Q: The target is the ribonuclease P protein component from Bacteroidota, and the binder is a minibinder of 63 residues.
Target sequence: MVTPRKTFRKHERLTGRDAINALMKEGSAMNDRPLRVVGFLTPAPDGAPARVAFAIPKRHVRSAVDRNRIRRRMREAYRLEKDRWYQALNNAGTRCVWLFIWQSAEIPAYKGVHSKLVRLADRWLRTNLPKG
Starting binder sequence: MPPSNQRIRIAIEAAMAMAEEDGNEEIADALDALAESVKKGKADESEVIEEVFELLDRIEEKQ

Here is the predicted structure of the unmutated complex.
Amino acid sequence: MVTPRKTFRKHERLTGRDAINALMKEGSAMNDRPLRVVGFLTPAPDGAPARVAFAIPKRHVRSAVDRNRIRRRMREAYRLEKDRWYQALNNAGTRCVWLFIWQSAEIPAYKGVHSKLVRLADRWLRTNLPKG
Amino acid sequence: MPPSNQRIRIAIEAAMAMAEEDGNEEIADALDALAESVKKGKADESEVIEEVFELLDRIEEKQ
């Protein structure tokens, strides 16, 4: 009956031209191979604390099946950990936009995807959120 | 501000992620082809970004 907090909902997805423009011009980037994140803080008052997209460039992973598998693993890791990041954003009184980009031809096990995503998101927040 | 090639890459990758999340593989493939064209040095930033947004507009409502 109760909707699980671990779902990945439509309003959590990156949308809109303005978000893409801001990522291009103002995005703060970090790398932790095989992942890169580009993101920015925004004071937008509505929606989820973060809006996110997961890119798996074809030049790195040719197979659509493999790209879909990697995407699903990143979404699953995000879905399971997002509430913790959302609490940090809410406590800091801000929102963010994230683009996670896969940068390796290797397709690690789910645990490898999960740990790298979590570590990168945690580091991005530690670096970019104001101290509070 | 990042260099032009990085800005272009970010825009295409973000748009491709959005198209694939929406299940629109035709638009995702078009964005990938655009990325290949850019690697060959065939387009300037404003033209590429305009194409990216035109492709994203096709996702929204006309399907």
């Amino acid at each position: 009956m109760v909707t699980p907090r671990k779902t990945f909902r439509k309003h959590e997805r990156l949308t809109g031209r303005d978000a893409i423009n801001a990522l291009m011009k103002e995005g703060s980037a970090m790398n932790d191979r095989p992942l890169r994140v580009v993101g920015f803080l925004t004071p937008a008052p509505d929606g989820a604390p973060a809006r996110v997209a997961f890119a798996i460039p074809k030049r790195h992973v040719r197979s659509a099946v493999d790209r879909n598998r990697i995407r699903r693993r990143m979404r699953e890791a995000y879905r399971l950990e997002k509430d913790r990041w959302y609490q940090a954003l809410n406590n800091a009184g801000t929102r963010c936009v994230w683009l996670f980009i896969w940068q390796s031809a290797e397709i690690p096990a789910y645990k490898g995807v999960h740990s790298k995503l979590v570590r990168l998101a945690d580091r991005w927040l530690r670096t970019n959120l104001p101290k509070g | 501000m990042p260099p032009s090639n990085q800005r272009i890459r970010i825009a295409i990758e973000a748009a491709m992620a959005m198209a694939e999340e929406d299940g629109n593989e035709e638009i995702a493939d078009a964005l990938d082809a655009l990325a290949e064209s850019v690697k060959k040095g065939k387009a300037d930033e404003s033209e590429v970004i305009e194409e990216v947004f035109e492709l994203l507009d096709r996702i929204e409502e006309k399907q």
Structures and outcomes here are all computed, and no experiment backs them. The first design makes two substitutions in the binder, M18I in helix 1 and D32N in helix 2. How does it fare?

A: It is predicted to bind more tightly than the start, so both substitutions are carried forward. Met18 touches the target's Leu14, Thr15 and Ile20, while Ile18 keeps only Leu14. Asp32 forms a salt bridge with the target's Lys58, and Asn32 stays against that lysine without the charge pairing. Contacts are lost rather than gained, so they don't explain the improvement.

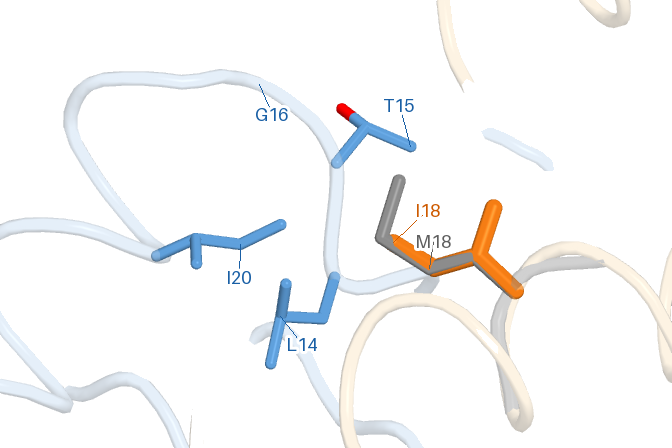
M18I in close-up, with the old side chain in gray, the new one in orange and the target's Leu14, Thr15, Gly16 and Ile20 in blue. The close-ups each come from a single predicted structure, whose polar contacts are dashed; only those that persist from model to model count as bonds in the text.

Q: Next comes R7N plus Q63R. Residue 7 is near the start of helix 1, and residue 63 is the binder's last. What happens?

A: This design is predicted to be strongly deleterious, and neither substitution is kept. Asn7 still touches the target's Met24, as Arg7 does, and its side chain hydrogen-bonds to that residue's backbone, so position 7 shows no obvious loss. Gln63 lies at the edge of the target's Lys10, and Arg63 finds no steady partner, perhaps because two positive charges repel. The two changes can't be separated.

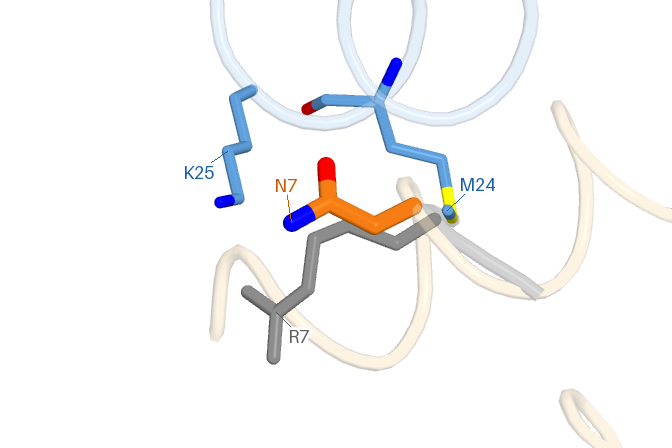
R7N in close-up, with the target's Met24 and Lys25.

Q: Now E13L in helix 1 and D29N in helix 2. Both remove a negative charge that is paired with the target. Does that help or hurt?

A: It is expected to help, and the pair joins the best design so far. Glu13 has a salt bridge with the target's Arg59 and contact with Pro57. Leu13 gives up the charge pairing and lies against Ala55, Pro57 and Ile101, a largely nonpolar patch that probably suits a greasy side chain. Asn29 replaces a salt bridge to Lys58 with a hydrogen bond. Which substitution matters more is unknown.

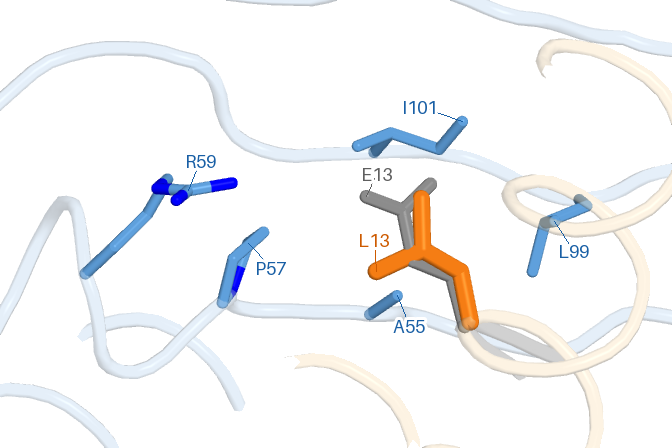
E13L in close-up, with the target's Ala55, Pro57, Arg59, Leu99 and Ile101.

Q: Take the neighbors E20Q plus E21M, at the end of helix 1. Glu20 pairs with the target's Arg71, and Glu21 with Arg75. What do the predictions say?

A: Neutral: the design is predicted to bind about as well as the best design so far, which stays as it was. Gln20 loses Arg71, but its side chain hydrogen-bonds to the backbone of the target's Ile56. Met21 loses the salt bridge, keeps contact with Arg13 and reaches Ala53. The new contacts may roughly offset the lost charge pairs.

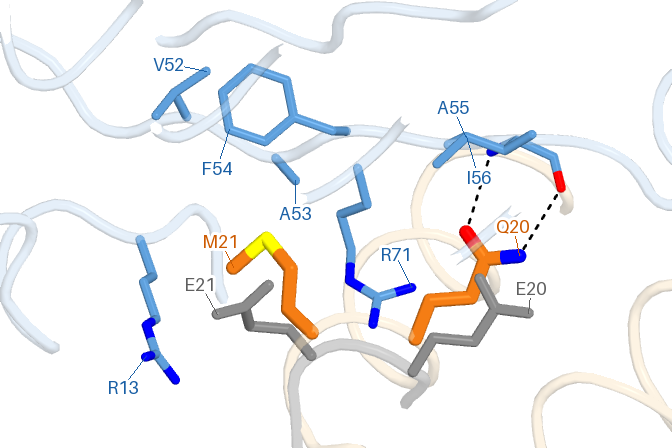
E20Q and E21M in close-up, with the target's Arg13, Val52, Ala53, Phe54, Ala55, Ile56 and Arg71.

Q: A broader design has P2I in the leading loop, E21R in helix 1, and E50L and F53L in helix 3. How does it do?

A: It is predicted to bind far more weakly, and all four substitutions are dropped. Glu21 pairs with the target's Arg75, whereas Arg21 sits close to Arg13, where like charges should repel. Phe53 touches Arg17, Ile20 and Asn21, but the smaller Leu53 keeps only Arg17. Ile2 trades Lys25 for Gly27 and Val38, and residue 50 has no steady contact either way. The blame can't be divided among them.

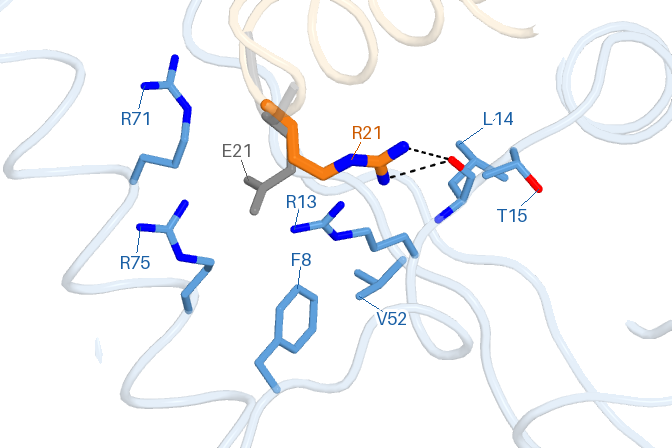
E21R in close-up, with the target's Phe8, Arg13, Leu14, Thr15, Val52, Arg71 and Arg75.

Q: The next design combines L13H in helix 1 with S46D and L56N in helix 3. What is the outcome?

A: It is expected to hurt, plainly though not drastically, so Leu13, Ser46 and Leu56 stay. Leu13 touches the target's Ala55, Pro57 and Ile101, and His13 holds only Pro57, perhaps because a more polar ring suits that patch less well. Asn56 gains contact with Ile20, while residue 46 has no steady contact before or after. The share of each change is unresolved.

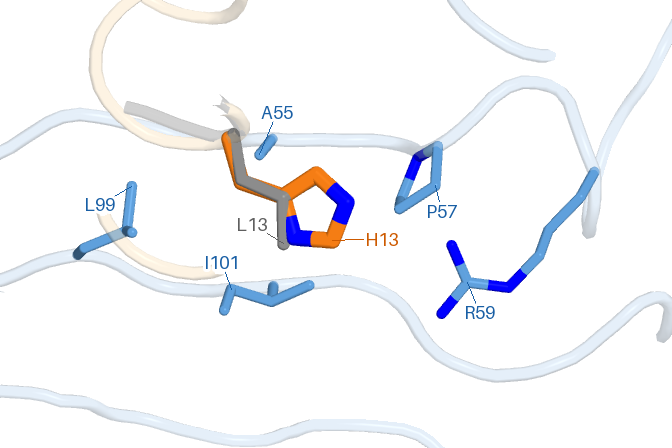
L13H in close-up, with the target's Ala55, Pro57, Arg59, Leu99 and Ile101.

Q: L56N returns, this time with A15V and E20Q in helix 1 and K39I in helix 2. Does the new company change the result?

A: Yes, this design is predicted to be beneficial, and all four substitutions are carried forward. Val15 reaches the target's Ile20, which Ala15 does not, and Asn56 touches the same isoleucine. Gln20 again exchanges the Arg71 salt bridge for a side-chain hydrogen bond to the backbone of Ile56. Ile39 settles against Arg59, where Lys39 has only marginal contact, plausibly because an uncharged side chain avoids repulsion there. The gain belongs to the set.

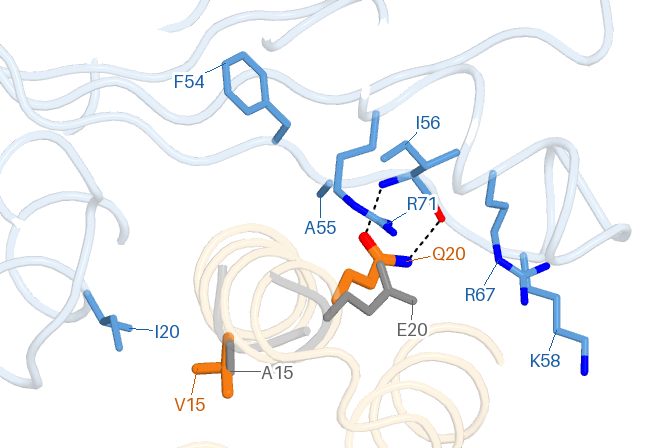
A15V and E20Q in close-up, with the target's Ile20, Phe54, Ala55, Ile56, Lys58, Arg67 and Arg71.

Q: L13H is tried again, now beside E36D in helix 2. Glu36 pairs with the target's Arg59. What follows?

A: The predicted effect is neutral, and the best design so far is unchanged. His13 keeps Ile101 but loses Ala55 and Pro57. Asp36 preserves the salt bridge with Arg59, as expected from an acid of the same charge. Elsewhere, the binder's Asp57 loses its salt bridge with the target's Arg17, with no net penalty predicted.

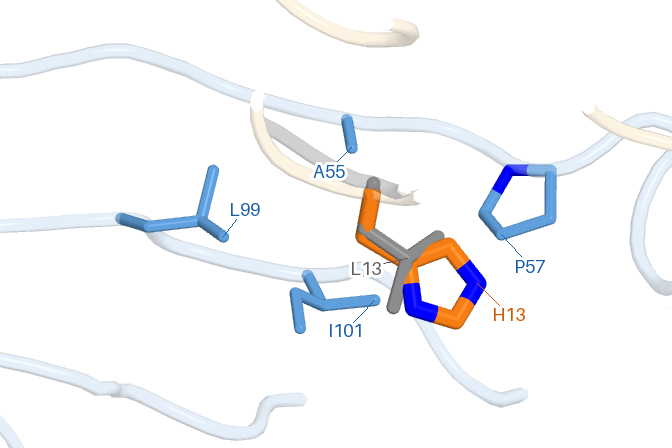
L13H in close-up, with the target's Ala55, Pro57, Leu99 and Ile101.

Q: Now A14E in helix 1, with E36A and I39M in helix 2. Ala14 lies against the target's Ile20. What is predicted?

A: A large loss: the design is predicted to be strongly deleterious, and nothing is kept. The model can't place this binder on the target reliably, so its new contacts can't be read. A likely factor is Glu14, which puts a larger, charged side chain where a small nonpolar one meets Ile20. E36A also removes the acid that pairs with Arg59, so A14E isn't isolated as the cause.

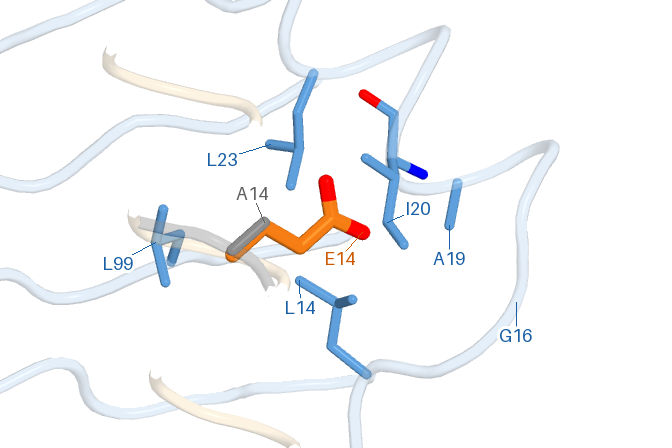
A14E laid onto the earlier design's pose, with the target's Leu14, Gly16, Ala19, Ile20, Leu23 and Leu99.

Q: Another four-part design has A14S and E21K in helix 1, E25A at the start of helix 2, and F53W in helix 3. How does it compare?

A: It is predicted to bind far more weakly, and the best design so far stands. None of the four new residues has a steady target contact. Ser14 loses Ile20, Trp53 loses Arg17, Ile20 and Asn21, and Lys21 loses its predecessor's salt bridges with Arg13 and Arg75. Placing a positive charge near those arginines probably contributes, but the combination doesn't show how much.

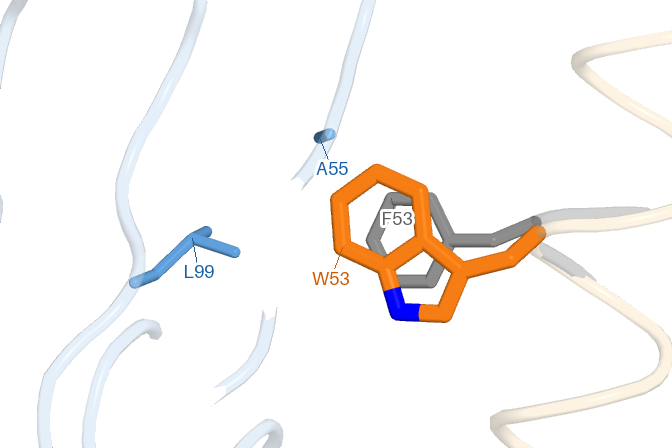
F53W, with the old binder laid onto the new pose and the target's Ala55 and Leu99 drawn.

Q: What about L13F in helix 1 with F53E and E60L in helix 3?

A: This one is expected to hurt, to a plain degree, and is set aside. Phe13 keeps the target's Pro57 and Ile101 but loses Ala55. Glu53 retains only Arg17, losing the Ile20 and Asn21 contacts that Phe53 makes. Replacing an aromatic side chain with a charged one probably weakens that nonpolar contact. Leu60 gives up a marginal contact with Gly16 and Arg17.

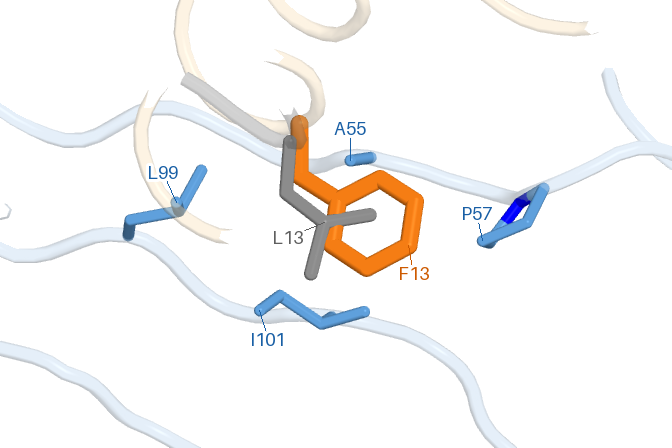
L13F in close-up, with the target's Ala55, Pro57, Leu99 and Ile101.

Q: Next, R9I and E21Q in helix 1, E36D in helix 2, and N56L in helix 3. Where does that land?

A: It comes out neutral, so none of the four is carried forward. Gln21 loses the salt bridges with the target's Arg13 and Arg75 but still touches Arg13. Asp36 is left with only slight contact to Arg59. Leu56 touches Arg17 as well as Ile20, which may compensate in part. Residue 9 has no steady contact in either form.

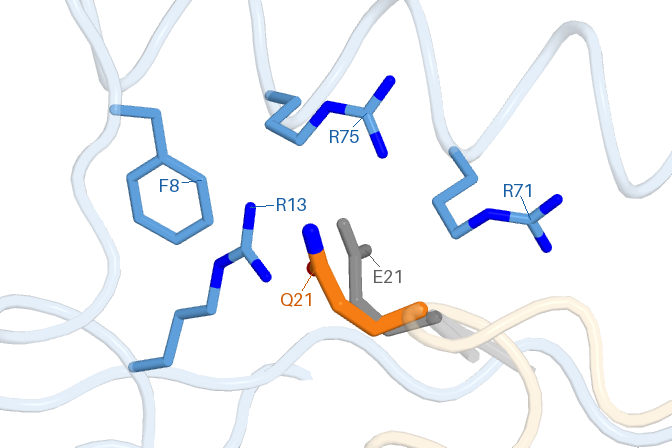
E21Q in close-up, with the target's Phe8, Arg13, Arg71 and Arg75.

Q: R7E in helix 1 and E60D in helix 3 come next. Arg7 touches the target's Met24 and hydrogen-bonds to the backbone of Lys25. What does the swap do?

A: It is predicted to be strongly deleterious, and Arg7 and Glu60 remain. Glu7 still lies against Met24 but loses the hydrogen bond. Asp60, one carbon shorter than Glu60, loses a marginal contact with Gly16 and Arg17. These changes look too small to explain so large a drop.

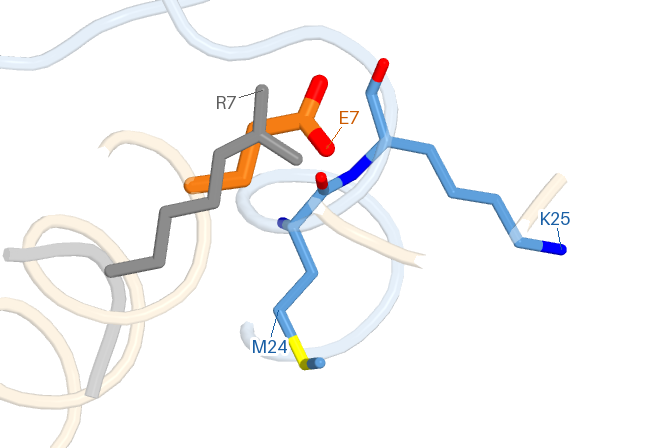
R7E in close-up, with the target's Met24 and Lys25.

Q: Consider P3V in the leading loop plus A11G in helix 1. Both residues touch the target's Met24. Does the design gain or lose?

A: Neither, as it is predicted to be neutral and the best design so far stays put. Val3 loses steady contact with Met24, and Gly11, with no side chain to offer, has only slight contact with Ile20 and Met24. The binder's Phe53 picks up Met24, which may make up some of the difference.

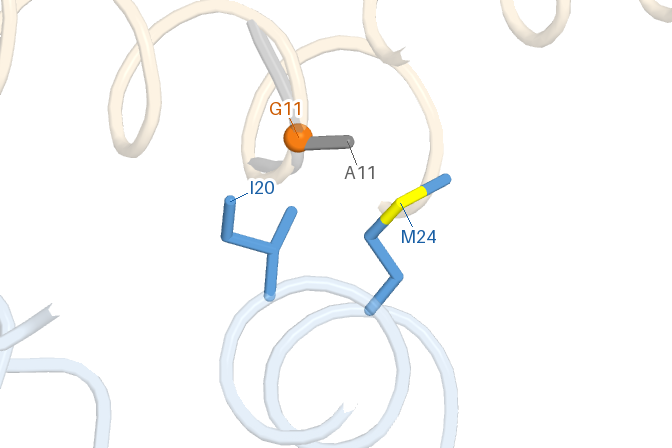
A11G in close-up, with the target's Ile20 and Met24.

Q: L13H appears once more, now with E45L and V52T, both in helix 3. What is the result?

A: The design is predicted to bind more tightly, and all three substitutions are carried forward. His13 retains the target's Pro57 and Ile101 and loses Ala55. Residues 45 and 52 have no steady target contact before or after. Elsewhere, Arg7 gains a side-chain hydrogen bond to the backbone of Gly27, and Ile10 gains Met24. The contacts don't show which substitution is responsible.

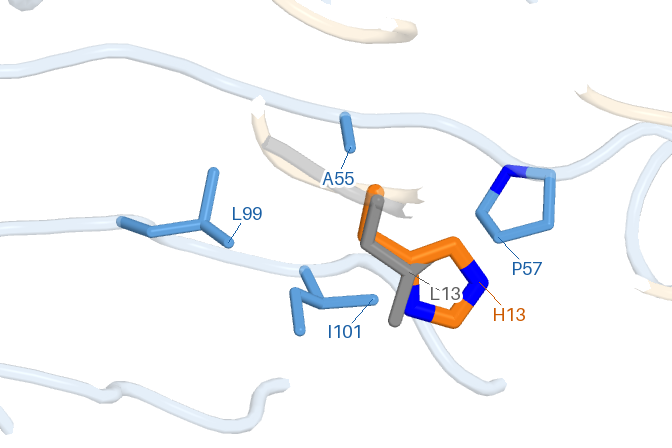
L13H in close-up, with the target's Ala55, Pro57, Leu99 and Ile101.

Q: Position 7 comes up again with R7Q, alongside N29D in helix 2. How does this design fare?

A: It is predicted to be neutral, and Arg7 and Asn29 stay. Gln7 loses the hydrogen bonds to the backbones of the target's Met24 and Gly27 but keeps its contact with Met24. Asp29 gains a salt bridge with Lys58, as opposite charges would suggest, and that may offset the loss.

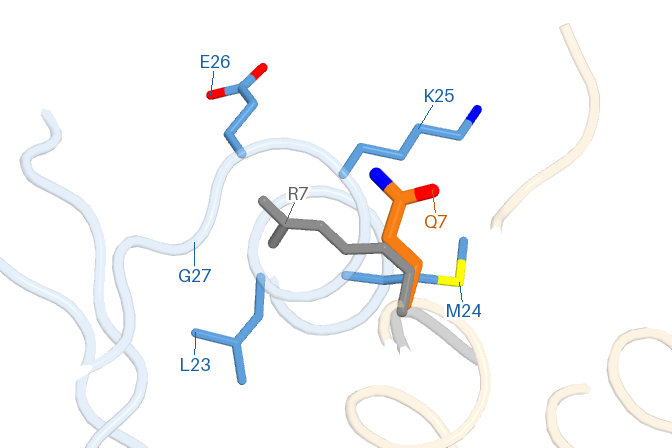
R7Q in close-up, with the target's Leu23, Met24, Lys25, Glu26 and Gly27.

Q: Now P3V in the loop, H13N and M16Q in helix 1, and D57K in helix 3. What do the predictions give?

A: A large drop: this design is predicted to bind far more weakly, and none of it is kept. Asn13 touches Ala55 but loses the target's Pro57 and Ile101, and Gln16 has only slight contact with Pro57, which Met16 holds firmly. Lys57 can't form Asp57's salt bridge with Arg17, since both are positive. Val3 still touches Met24. The four effects can't be told apart.

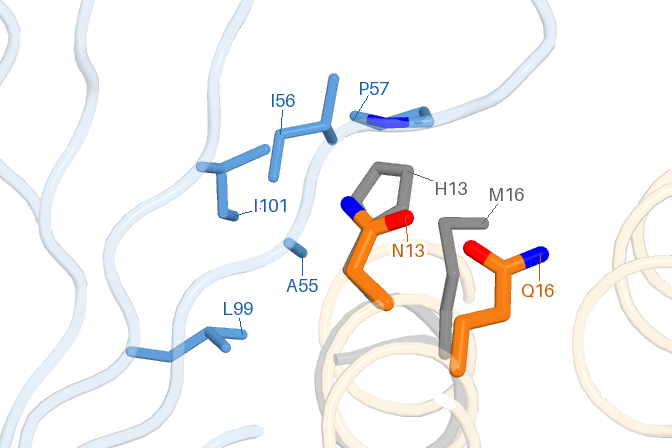
H13N and M16Q in close-up, with the target's Ala55, Ile56, Pro57, Leu99 and Ile101.

Q: And H13L in helix 1, with I39W in helix 2 and Q63W at the end of the chain?

A: It is expected to hurt, plainly but not severely, so the best design so far stays unchanged. Leu13 regains the target's Ala55 while keeping Pro57 and Ile101. Trp39 still lies against Arg59, and Trp63 has the same marginal contact with Lys10 as Gln63. Nothing in these contacts accounts for the loss.

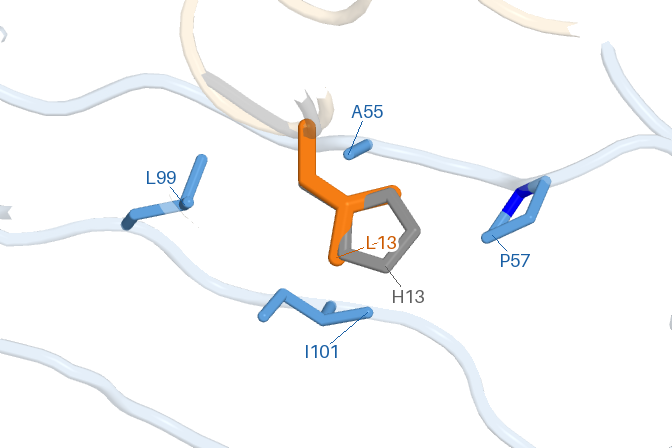
H13L in close-up, with the target's Ala55, Pro57, Leu99 and Ile101.

Q: Which design is best overall?

A: The one that introduced L13H, E45L and V52T. Relative to the start, it carries E13H, A15V, M18I, E20Q, D29N, D32N, K39I, E45L, V52T and L56N, and it is predicted to bind far more tightly.
Final binder sequence: MPPSNQRIRIAIHAVMAIAQEDGNEEIANALNALAESVIKGKADLSEVIEETFELNDRIEEKQ

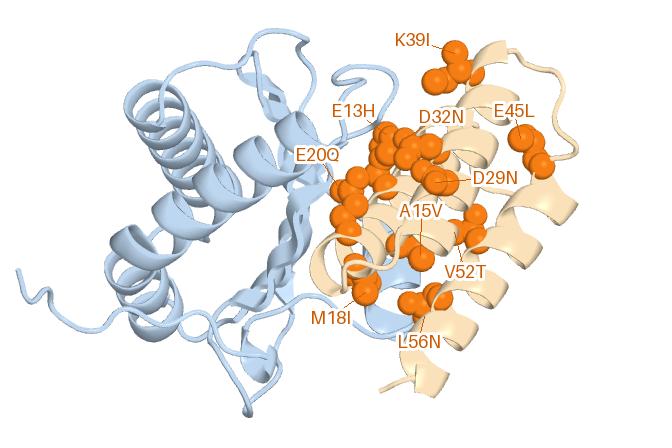
The whole final complex, with the target in pale blue, the binder in pale orange, and the side chains that differ from the start as orange spheres.

Q: What, then, does this target want from a binder?

A: The predictions favor a helix 1 that is mostly nonpolar where it meets the target. Ile10, Ala11, Ala14, Val15, Met16, Ala17 and Ile18 carry much of that face, touching target residues such as Met24, Ile20, Pro57 and Ala53. Position 14 seems to need a small, nonpolar side chain, as both designs that put Glu or Ser there fall sharply, though never as single changes. In helix 3, Phe53 looks worth keeping, since the designs with Leu, Trp or Glu there all do worse, again in company.

Around that core, the target offers many positive charges. Acids at 21, 36 and 57 can pair with its arginines, and positive side chains at 21 or 57 appear only in designs that fall sharply. Yet not every salt bridge is needed: designs with Met or Gln at 21 are neutral, and gains come with E13L and E20Q. Gln20 instead bonds to the backbone of Ile56. At 7, Arg is the safe choice and Gln is tolerated, while designs with Asn or Glu fare much worse.

Some positions remain open. Leu and His at 13 trade places with mixed results, and L56N appears in both a losing and a winning design. Those changes are best tested one at a time.